# Side-chain swaps in a minibinder against a Devosiaceae response regulator

The target is a response regulator from Devosiaceae, possibly a single domain of the protein.

Target sequence: MTKPNIFEGRRILVIEDDYWIMMDMINELQERGAEIVGPFPTVQKAVEMLEEGPDPDGAILDINVQGLRSYAVADVLKEKKIPFLFATGYDKSEVPAAYEDVPVFQKPVTATQIASVLIGG

Starting binder: PSSMEEKLEEFMEHFREEMEEAKREGVSSEELREKVREEYKYAIAFFGEEYREEIERFMREVQ

Co-folded model of the target and the binder:
Amino acid sequence: MTKPNIFEGRRILVIEDDYWIMMDMINELQERGAEIVGPFPTVQKAVEMLEEGPDPDGAILDINVQGLRSYAVADVLKEKKIPFLFATGYDKSEVPAAYEDVPVFQKPVTATQIASVLIGG
Amino acid sequence: PSSMEEKLEEFMEHFREEMEEAKREGVSSEELREKVREEYKYAIAFFGEEYREEIERFMREVQ
Repeated sequence: MTKPNIFEGRRILVIEDDYWIMMDMINELQERGAEIVGPFPTVQKAVEMLEEGPDPDGAILDINVQGLRSYAVADVLKEKKIPFLFATGYDKSEVPAAYEDVPVFQKPVTATQIASVLIGG
Repeated sequence: PSSMEEKLEEFMEHFREEMEEAKREGVSSEELREKVREEYKYAIAFFGEEYREEIERFMREVQ
């Protein structure tokens, strides 16, 4: 079992356009102490949050959100040096070379996978 | 992609079924109220303020 408070004191941004997948992820994160930023079902709302602040400590981005790639959010997170990961469905998704350094996990993404990116390397 | 209205309808259908199942299983009234309060918070965050009144009405109906 992952350490019960591994995300204590962490603000984690979640971008996911499937309500029930989002809720599963939120519940797992909160059980381990995280504060949830959002969740946001669109790229636009997530970018607006990042522009207004305060910055999250990490982020979990669905690669495809309502038919749009979440790369605009990823670009902002990279500029702000906020650690993040991509989540993808069962279909393989090609990630542009600009994001080769970003971890990609197939949904459902586990607390262990999230911690490996957002807490420690 | 589904419209936000379609996503809201799907949410309401699934959550109503979840609440009915919980009631059949004997979940306490206190636990049901907490379940609704938590779900309401995230539903507002997800769907947005323009759906607040509809979500509030729905949450009263399923309790």

Every structure here is a prediction, and each verdict on binding comes from scoring the modelled interface rather than from measurement.

## Contacts along the target's Tyr19–Gln30 helix

The first step puts lysine in place of binder Glu38, a helix 2 residue with no steady target contact. The swap is favored by the calculation and becomes the running best. Lys38 hydrogen-bonds to target Asn27 and Gln30, probably because its long side chain brings a donor within reach of both amide oxygens.

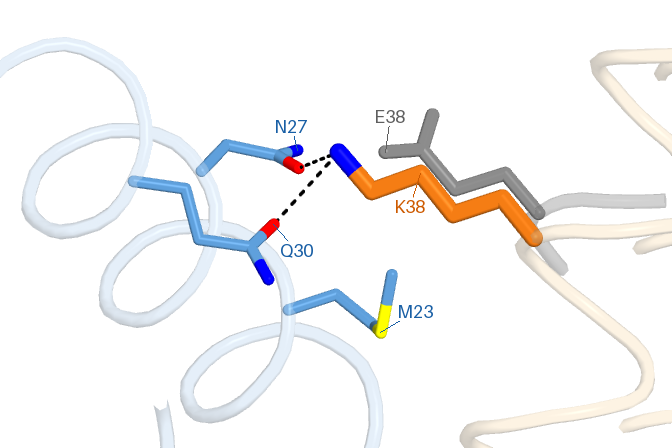
Lysine in place of Glu38 near target Met23, Asn27 and Gln30, with the old side chain gray, the new one orange and target residues blue. Only one of the repeated predictions is pictured each time, with dashes for its possible hydrogen bonds; the description keeps to bonds found in a majority of the models.

Next come glutamine in place of binder Glu18, in helix 1, and serine in place of Ala43, in helix 2. The old residues only graze target Trp20 and Tyr19, respectively. The pair scores above the running best and is kept. Gln18 now rests on Trp20 and Ser43 on Tyr19, while binder Phe15 gains contact with Trp20 and Lys38 with target Met23. Closer packing around the two rings may explain the gain, though neither swap is tested alone.

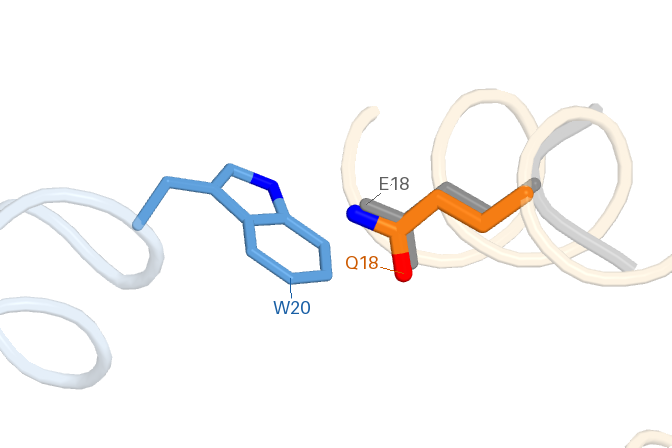
Glutamine in place of Glu18, with target Trp20.

## Helix 2 around target Tyr19

The third step combines histidine in place of binder Glu39 with lysine in place of Phe46. Glu39 hydrogen-bonds to target Tyr19 and lies against it and Trp20, while Phe46 touches target Asp17, Asp18, Tyr19, Met22 and Pro41. The calculation strongly disfavors this variant and cannot place it reliably on the target. A flexible, charged lysine may be a poor substitute for the broad ring, but either swap could be responsible.

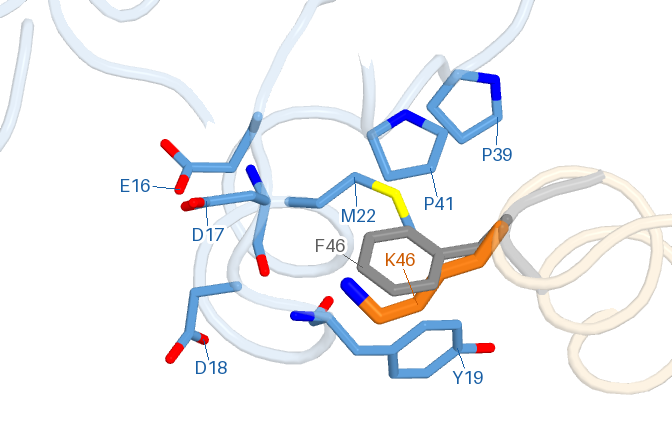
Lysine in place of Phe46, laid onto the earlier pose near target Asp17, Asp18, Tyr19, Met22 and Pro41.

Another step places serine at binder Glu39, phenylalanine at Tyr42 and histidine at Phe46. Glu39 and Phe46 start with the contacts just described, and Tyr42 lies on target Met23, Ile26 and Pro39 and hydrogen-bonds to Gln30. This design scores far below the running best, with no dependable binding mode. Serine may be too short to replace Glu39, and histidine too polar to replace Phe46, although the three effects cannot be separated.

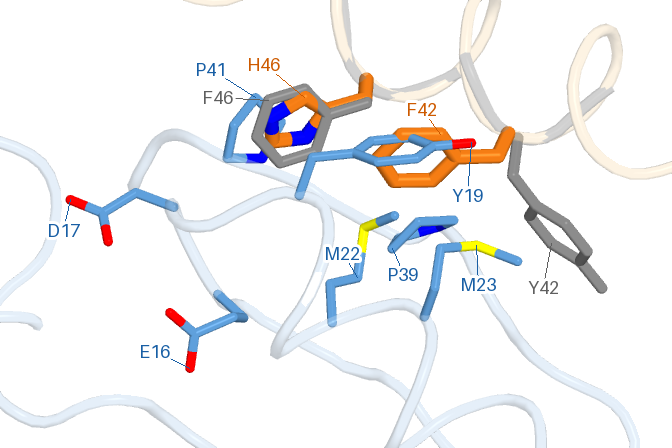
Phenylalanine in place of Tyr42 and histidine in place of Phe46, laid onto the earlier pose near target Tyr19, Met22, Met23 and Pro39.

Histidine in place of binder Glu39, the partner of target Tyr19 and Trp20, is then paired with tyrosine in place of Phe15, which leans on Trp20. The calculation favors the pair, and both are carried forward. His39 keeps the hydrogen bond and both ring contacts and adds target Met23. Binder His14 gains a hydrogen bond to Trp20, although Tyr15 only brushes that ring, and Lys38 and Phe47 lose their packing against Met23 and Tyr19, respectively. Histidine plausibly fits by offering both a flat face and a polar nitrogen. Its acceptance here points to Lys46 as the problem in the third step.

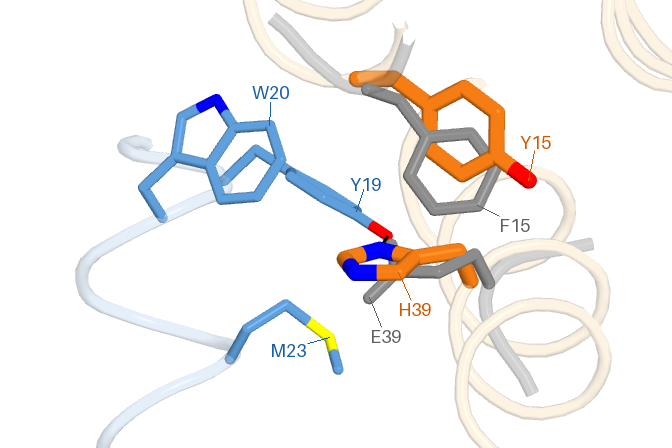
Histidine in place of Glu39 and tyrosine in place of Phe15, with target Tyr19, Trp20 and Met23.

## The target's Met23–Pro39 patch and its surroundings

The sixth step introduces histidine in place of both binder Lys7 and Tyr42, and glutamate in place of Phe47. Lys7 hydrogen-bonds to the backbone of target Asp17, and Phe47 skims target Tyr19 and Lys45. Tyr42 covers target Met23, Ile26, Ile36 and Pro39 and bonds to Gln30. The result falls far below the running best, and its position on the target is uncertain. Lost reach at position 7, added polarity at 42 and new charge at 47 could each contribute.

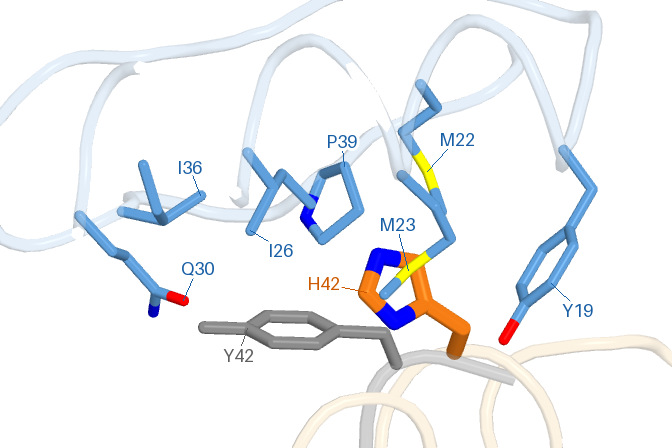
Histidine in place of Tyr42, laid onto the earlier pose near target Met23, Ile26, Gln30, Ile36 and Pro39.

The following step puts leucine in place of binder Gln18 and phenylalanine in place of both Tyr40 and Tyr42. Gln18 touches target Trp20, Tyr40 has no lasting contact, and Tyr42 occupies the patch just described. Scoring above the running best, this design replaces it. Leu18 stays on Trp20 and Phe40 remains out of contact, while Phe42 keeps the patch and trades the Gln30 hydrogen bond for packing. Binder Tyr15 settles on Trp20, Lys38 on target Met23 and Ala45 on target Pro39. Nonpolar side chains seem to suit these surfaces, but the credit belongs to the set.

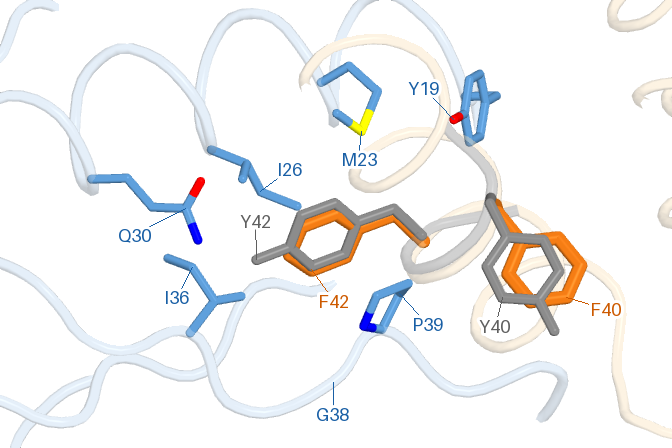
Phenylalanine in place of Tyr42 and Tyr40, with target Met23, Ile26, Gln30, Ile36 and Pro39.

## Helix 1 around target Trp20

Arginine goes in place of both binder Ser3, a loop residue with no steady contact, and His14, which lies against target Trp20 and hydrogen-bonds to it. The design scores about level with the running best and is not adopted. Arg3 reaches target Gln66, and Arg14 touches Trp20 without the hydrogen bond, so a gain and a loss may cancel.

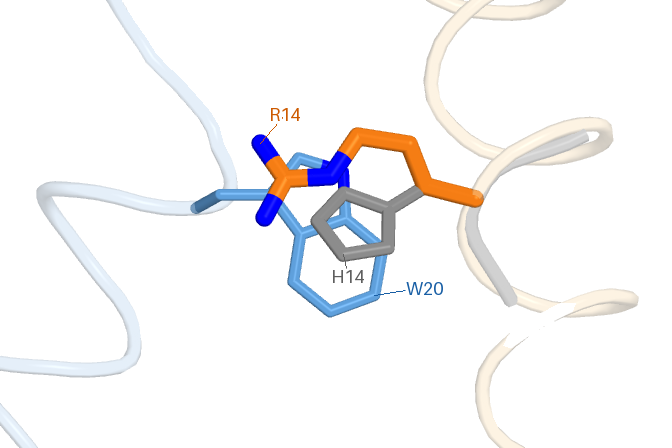
Arginine in place of His14, with target Trp20.

The ninth step pairs arginine in place of binder His14 with phenylalanine in place of Tyr15, changing two neighbors of target Trp20. It is disfavored by the calculation. Both new side chains still meet the ring, and the missing hydrogen bond at position 14 may be part of the cost.

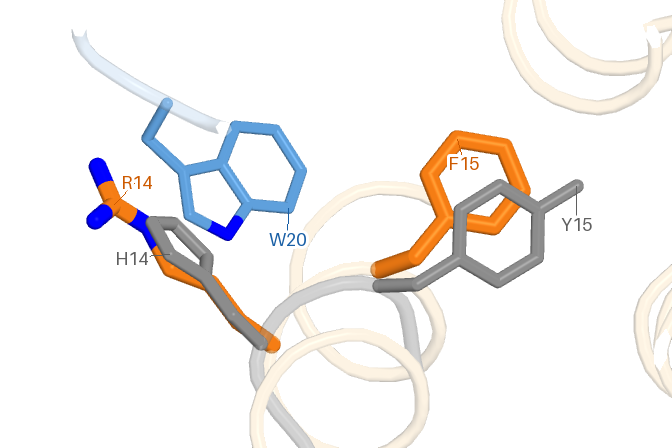
Arginine in place of His14 and phenylalanine in place of Tyr15, with target Trp20.

Arginine in place of binder His14, the hydrogen-bond partner of target Trp20, is next combined with lysine in place of Met12, which makes no regular contact. The calculation finds little difference, and the running best stands. Lys12 stays clear of the target and Arg14 only packs against Trp20, so the contacts show nothing that offsets the lost bond.

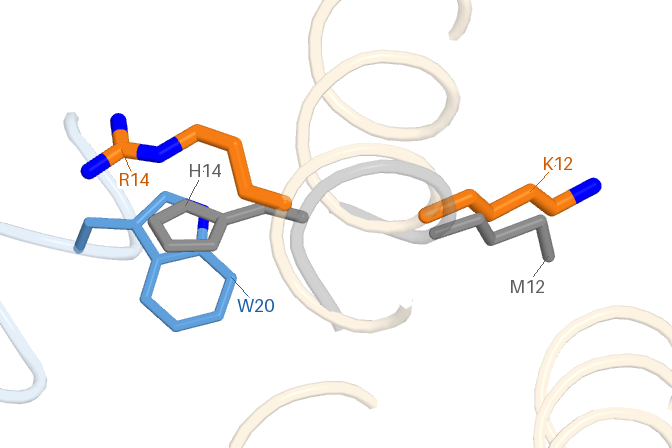
Arginine in place of His14 and lysine in place of Met12, with target Trp20.

A single swap follows, phenylalanine in place of binder Tyr15, which rests on target Trp20. It scores below the running best. Phe15 keeps that contact, but binder Ala45 leaves target Pro39. The result isolates a predicted benefit of the hydroxyl, perhaps through how the binder sits, since no hydrogen bond from it to the target appears.

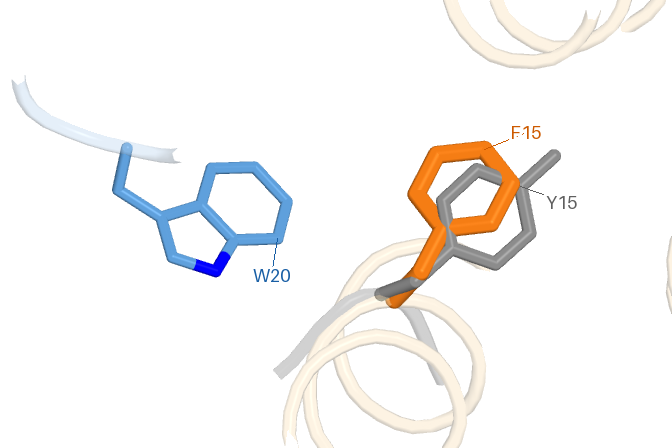
Phenylalanine in place of Tyr15, with target Trp20.

The twelfth step tests arginine in place of binder His14 alone, changing a ring that both touches and hydrogen-bonds to target Trp20. The calculation disfavors it. Arg14 again keeps only the packing. The lost bond is a likely cost, though apparently one that can be masked, since two combinations containing Arg14 score level.

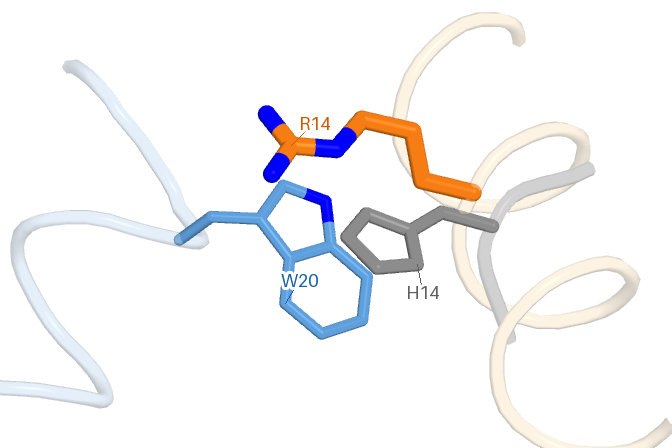
Arginine in place of His14 as a single swap, with target Trp20.

## Binder position 42 and target Gln30

Tyrosine in place of binder Phe42 now joins arginine in place of His14 and phenylalanine in place of Tyr15. Phe42 contacts target Met23, Ile26, Gln30, Ile36 and Pro39, and the other two flank Trp20. Together they score below the running best. Tyr42 bonds to Gln30 but loses Ile36, Arg14 and Phe15 simply lie against Trp20, and binder Ala45 parts from Pro39. Both helix 1 swaps are disfavored alone, so this says little about tyrosine at 42.

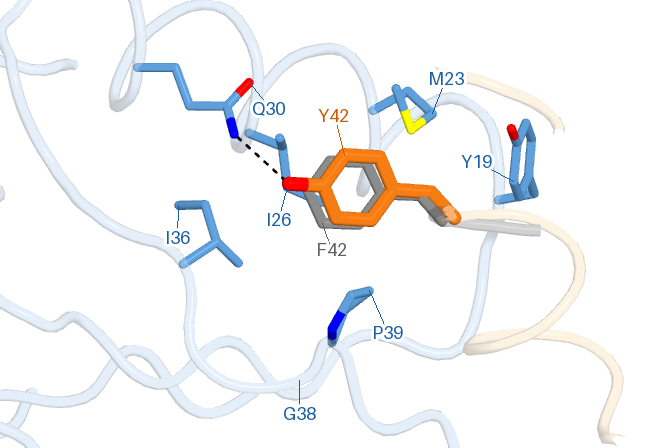
Tyrosine in place of Phe42, with target Met23, Ile26, Gln30, Ile36 and Pro39.

The next step couples tyrosine in place of binder Phe42, on the same patch, with glutamine in place of Glu9, a helix 1 residue without steady contact. This pair is disfavored by the calculation. Gln9 remains off the target, while Tyr42 again gains the bond to target Gln30 and gives up Ile36, and binder Ala45 loses target Pro39. Tyrosine is the likelier cause, being the only swap at the interface.

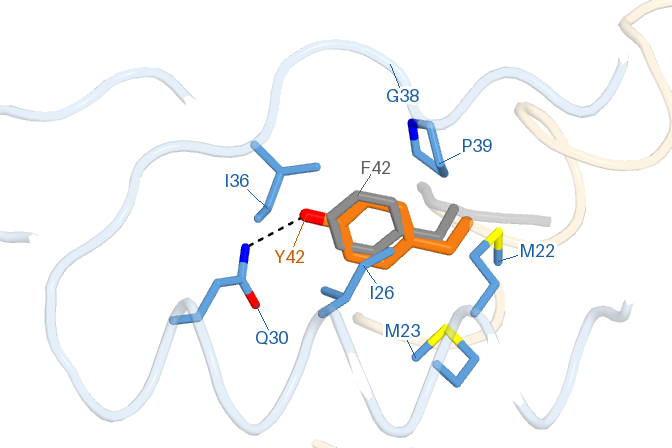
Tyrosine in place of Phe42, with target Met22, Met23, Ile26, Gln30, Ile36 and Pro39.

Glutamate in place of binder Arg33, a helix 2 residue with no consistent target partner, then accompanies tyrosine in place of the patch-covering Phe42. The variant comes in below the running best. Glu33 makes no steady contact, and Tyr42 bonds to target Gln30 while this time retaining Ile36. Binder Ala45 loses target Pro39 in all three of these tyrosine variants, suggesting that the hydroxyl shifts helix 2, although the swap is never isolated.

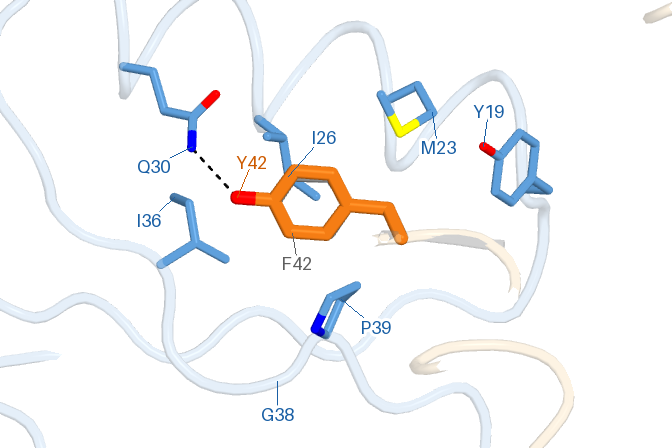
Tyrosine in place of Phe42, with target Tyr19, Met23, Ile26, Gln30, Ile36 and Pro39.

## The target's Asp17–Tyr19 region and nearby prolines

The sixteenth step puts isoleucine in place of binder Phe46, which now touches target Asp17, Asp18, Tyr19, Met22 and Pro39. This one swap is strongly disfavored, and the model finds no trustworthy arrangement for the complex. Being nonpolar is apparently not enough here. Taken with the lysine and histidine variants, the result suggests that the site needs a large, flat, nonpolar ring.

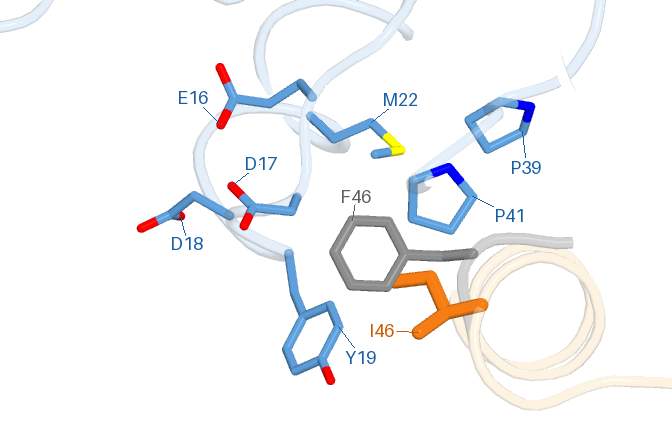
Isoleucine in place of Phe46, laid onto the earlier pose near target Asp17, Asp18, Tyr19, Met22 and Pro39.

Isoleucine in place of binder Met4 alters a helix 1 residue that only just reaches target Pro41. It scores about the same as the running best, which is retained. Ile4 has no steady contact, so the original touch probably contributes little.

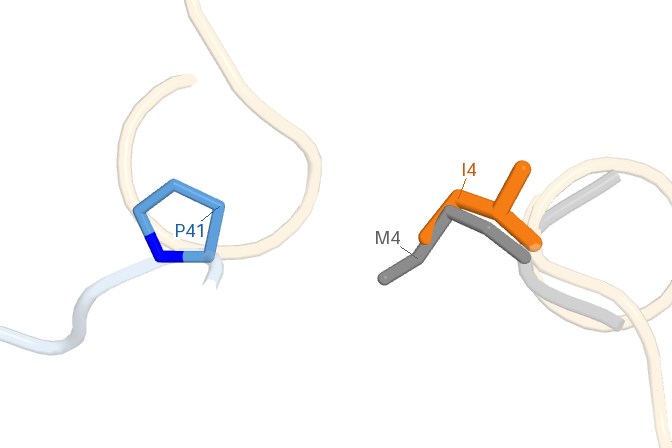
Isoleucine in place of Met4, with target Pro41.

Leucine in place of binder Phe11 is tested with methionine in place of Ala45. Phe11 lies against target Tyr19 and Trp20, and Ala45 against target Pro39. The calculation strongly disfavors the pair and yields no credible placement. Leucine may cover the two rings poorly, methionine may crowd the proline, or both.

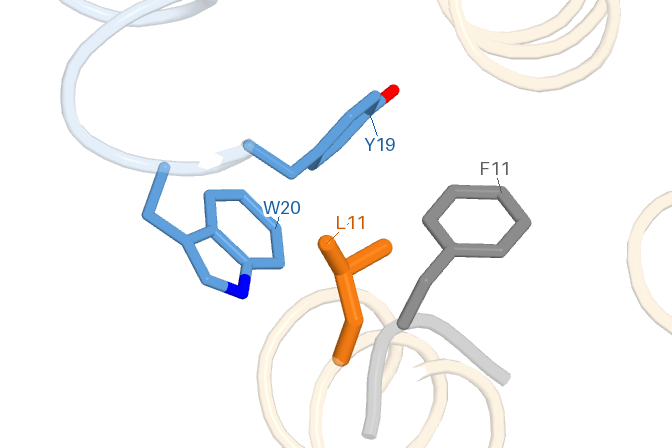
Leucine in place of Phe11, laid onto the earlier pose near target Tyr19 and Trp20.

## The overall best design

The design from the seventh step is the overall best. It scores far above the start and has a confidently predicted interface, with Tyr15, Leu18, Lys38, His39, Phe40, Phe42 and Ser43 as its changed residues.

Final binder: PSSMEEKLEEFMEHYRELMEEAKREGVSSEELREKVRKHFKFSIAFFGEEYREEIERFMREVQ

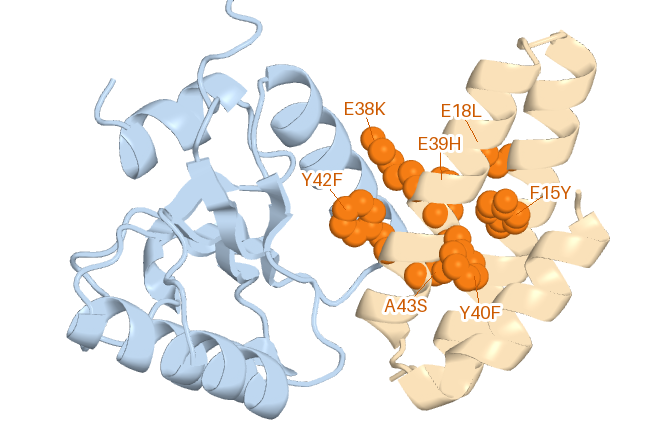
The whole final complex, with the target pale blue, the binder pale orange and the side chains that differ from the start as orange spheres.

## What the target wants from a binder

The predictions favor enclosing target Tyr19 and Trp20 with rings and compact packing partners. Binder Phe11 and His39 touch both, Tyr15 and Leu18 rest on Trp20, and Ser43 meets Tyr19. Histidines at 14 and 39 add hydrogen bonds to Trp20 and Tyr19, respectively.

Along binder helix 2, they favor phenylalanine at 46 against target Asp17, Asp18, Tyr19, Met22 and Pro39, and probably phenylalanine at 42 over Met23, Ile26 and Ile36. Lysine at 38 supplies a long donor for target Asn27 and Gln30. The best model also keeps binder Lys7 bonded to the target's Asp17 backbone and a small Ala45 against target Pro39.

Single swaps argue most strongly against replacing binder Phe46, and also against arginine at 14 and phenylalanine at 15. Combined swaps counsel caution over tyrosine or histidine at 42, a smaller residue at 11 and a bulkier one at 45. An added hydrogen bond, such as the one from binder Tyr42 to target Gln30, does not by itself guarantee better predicted binding.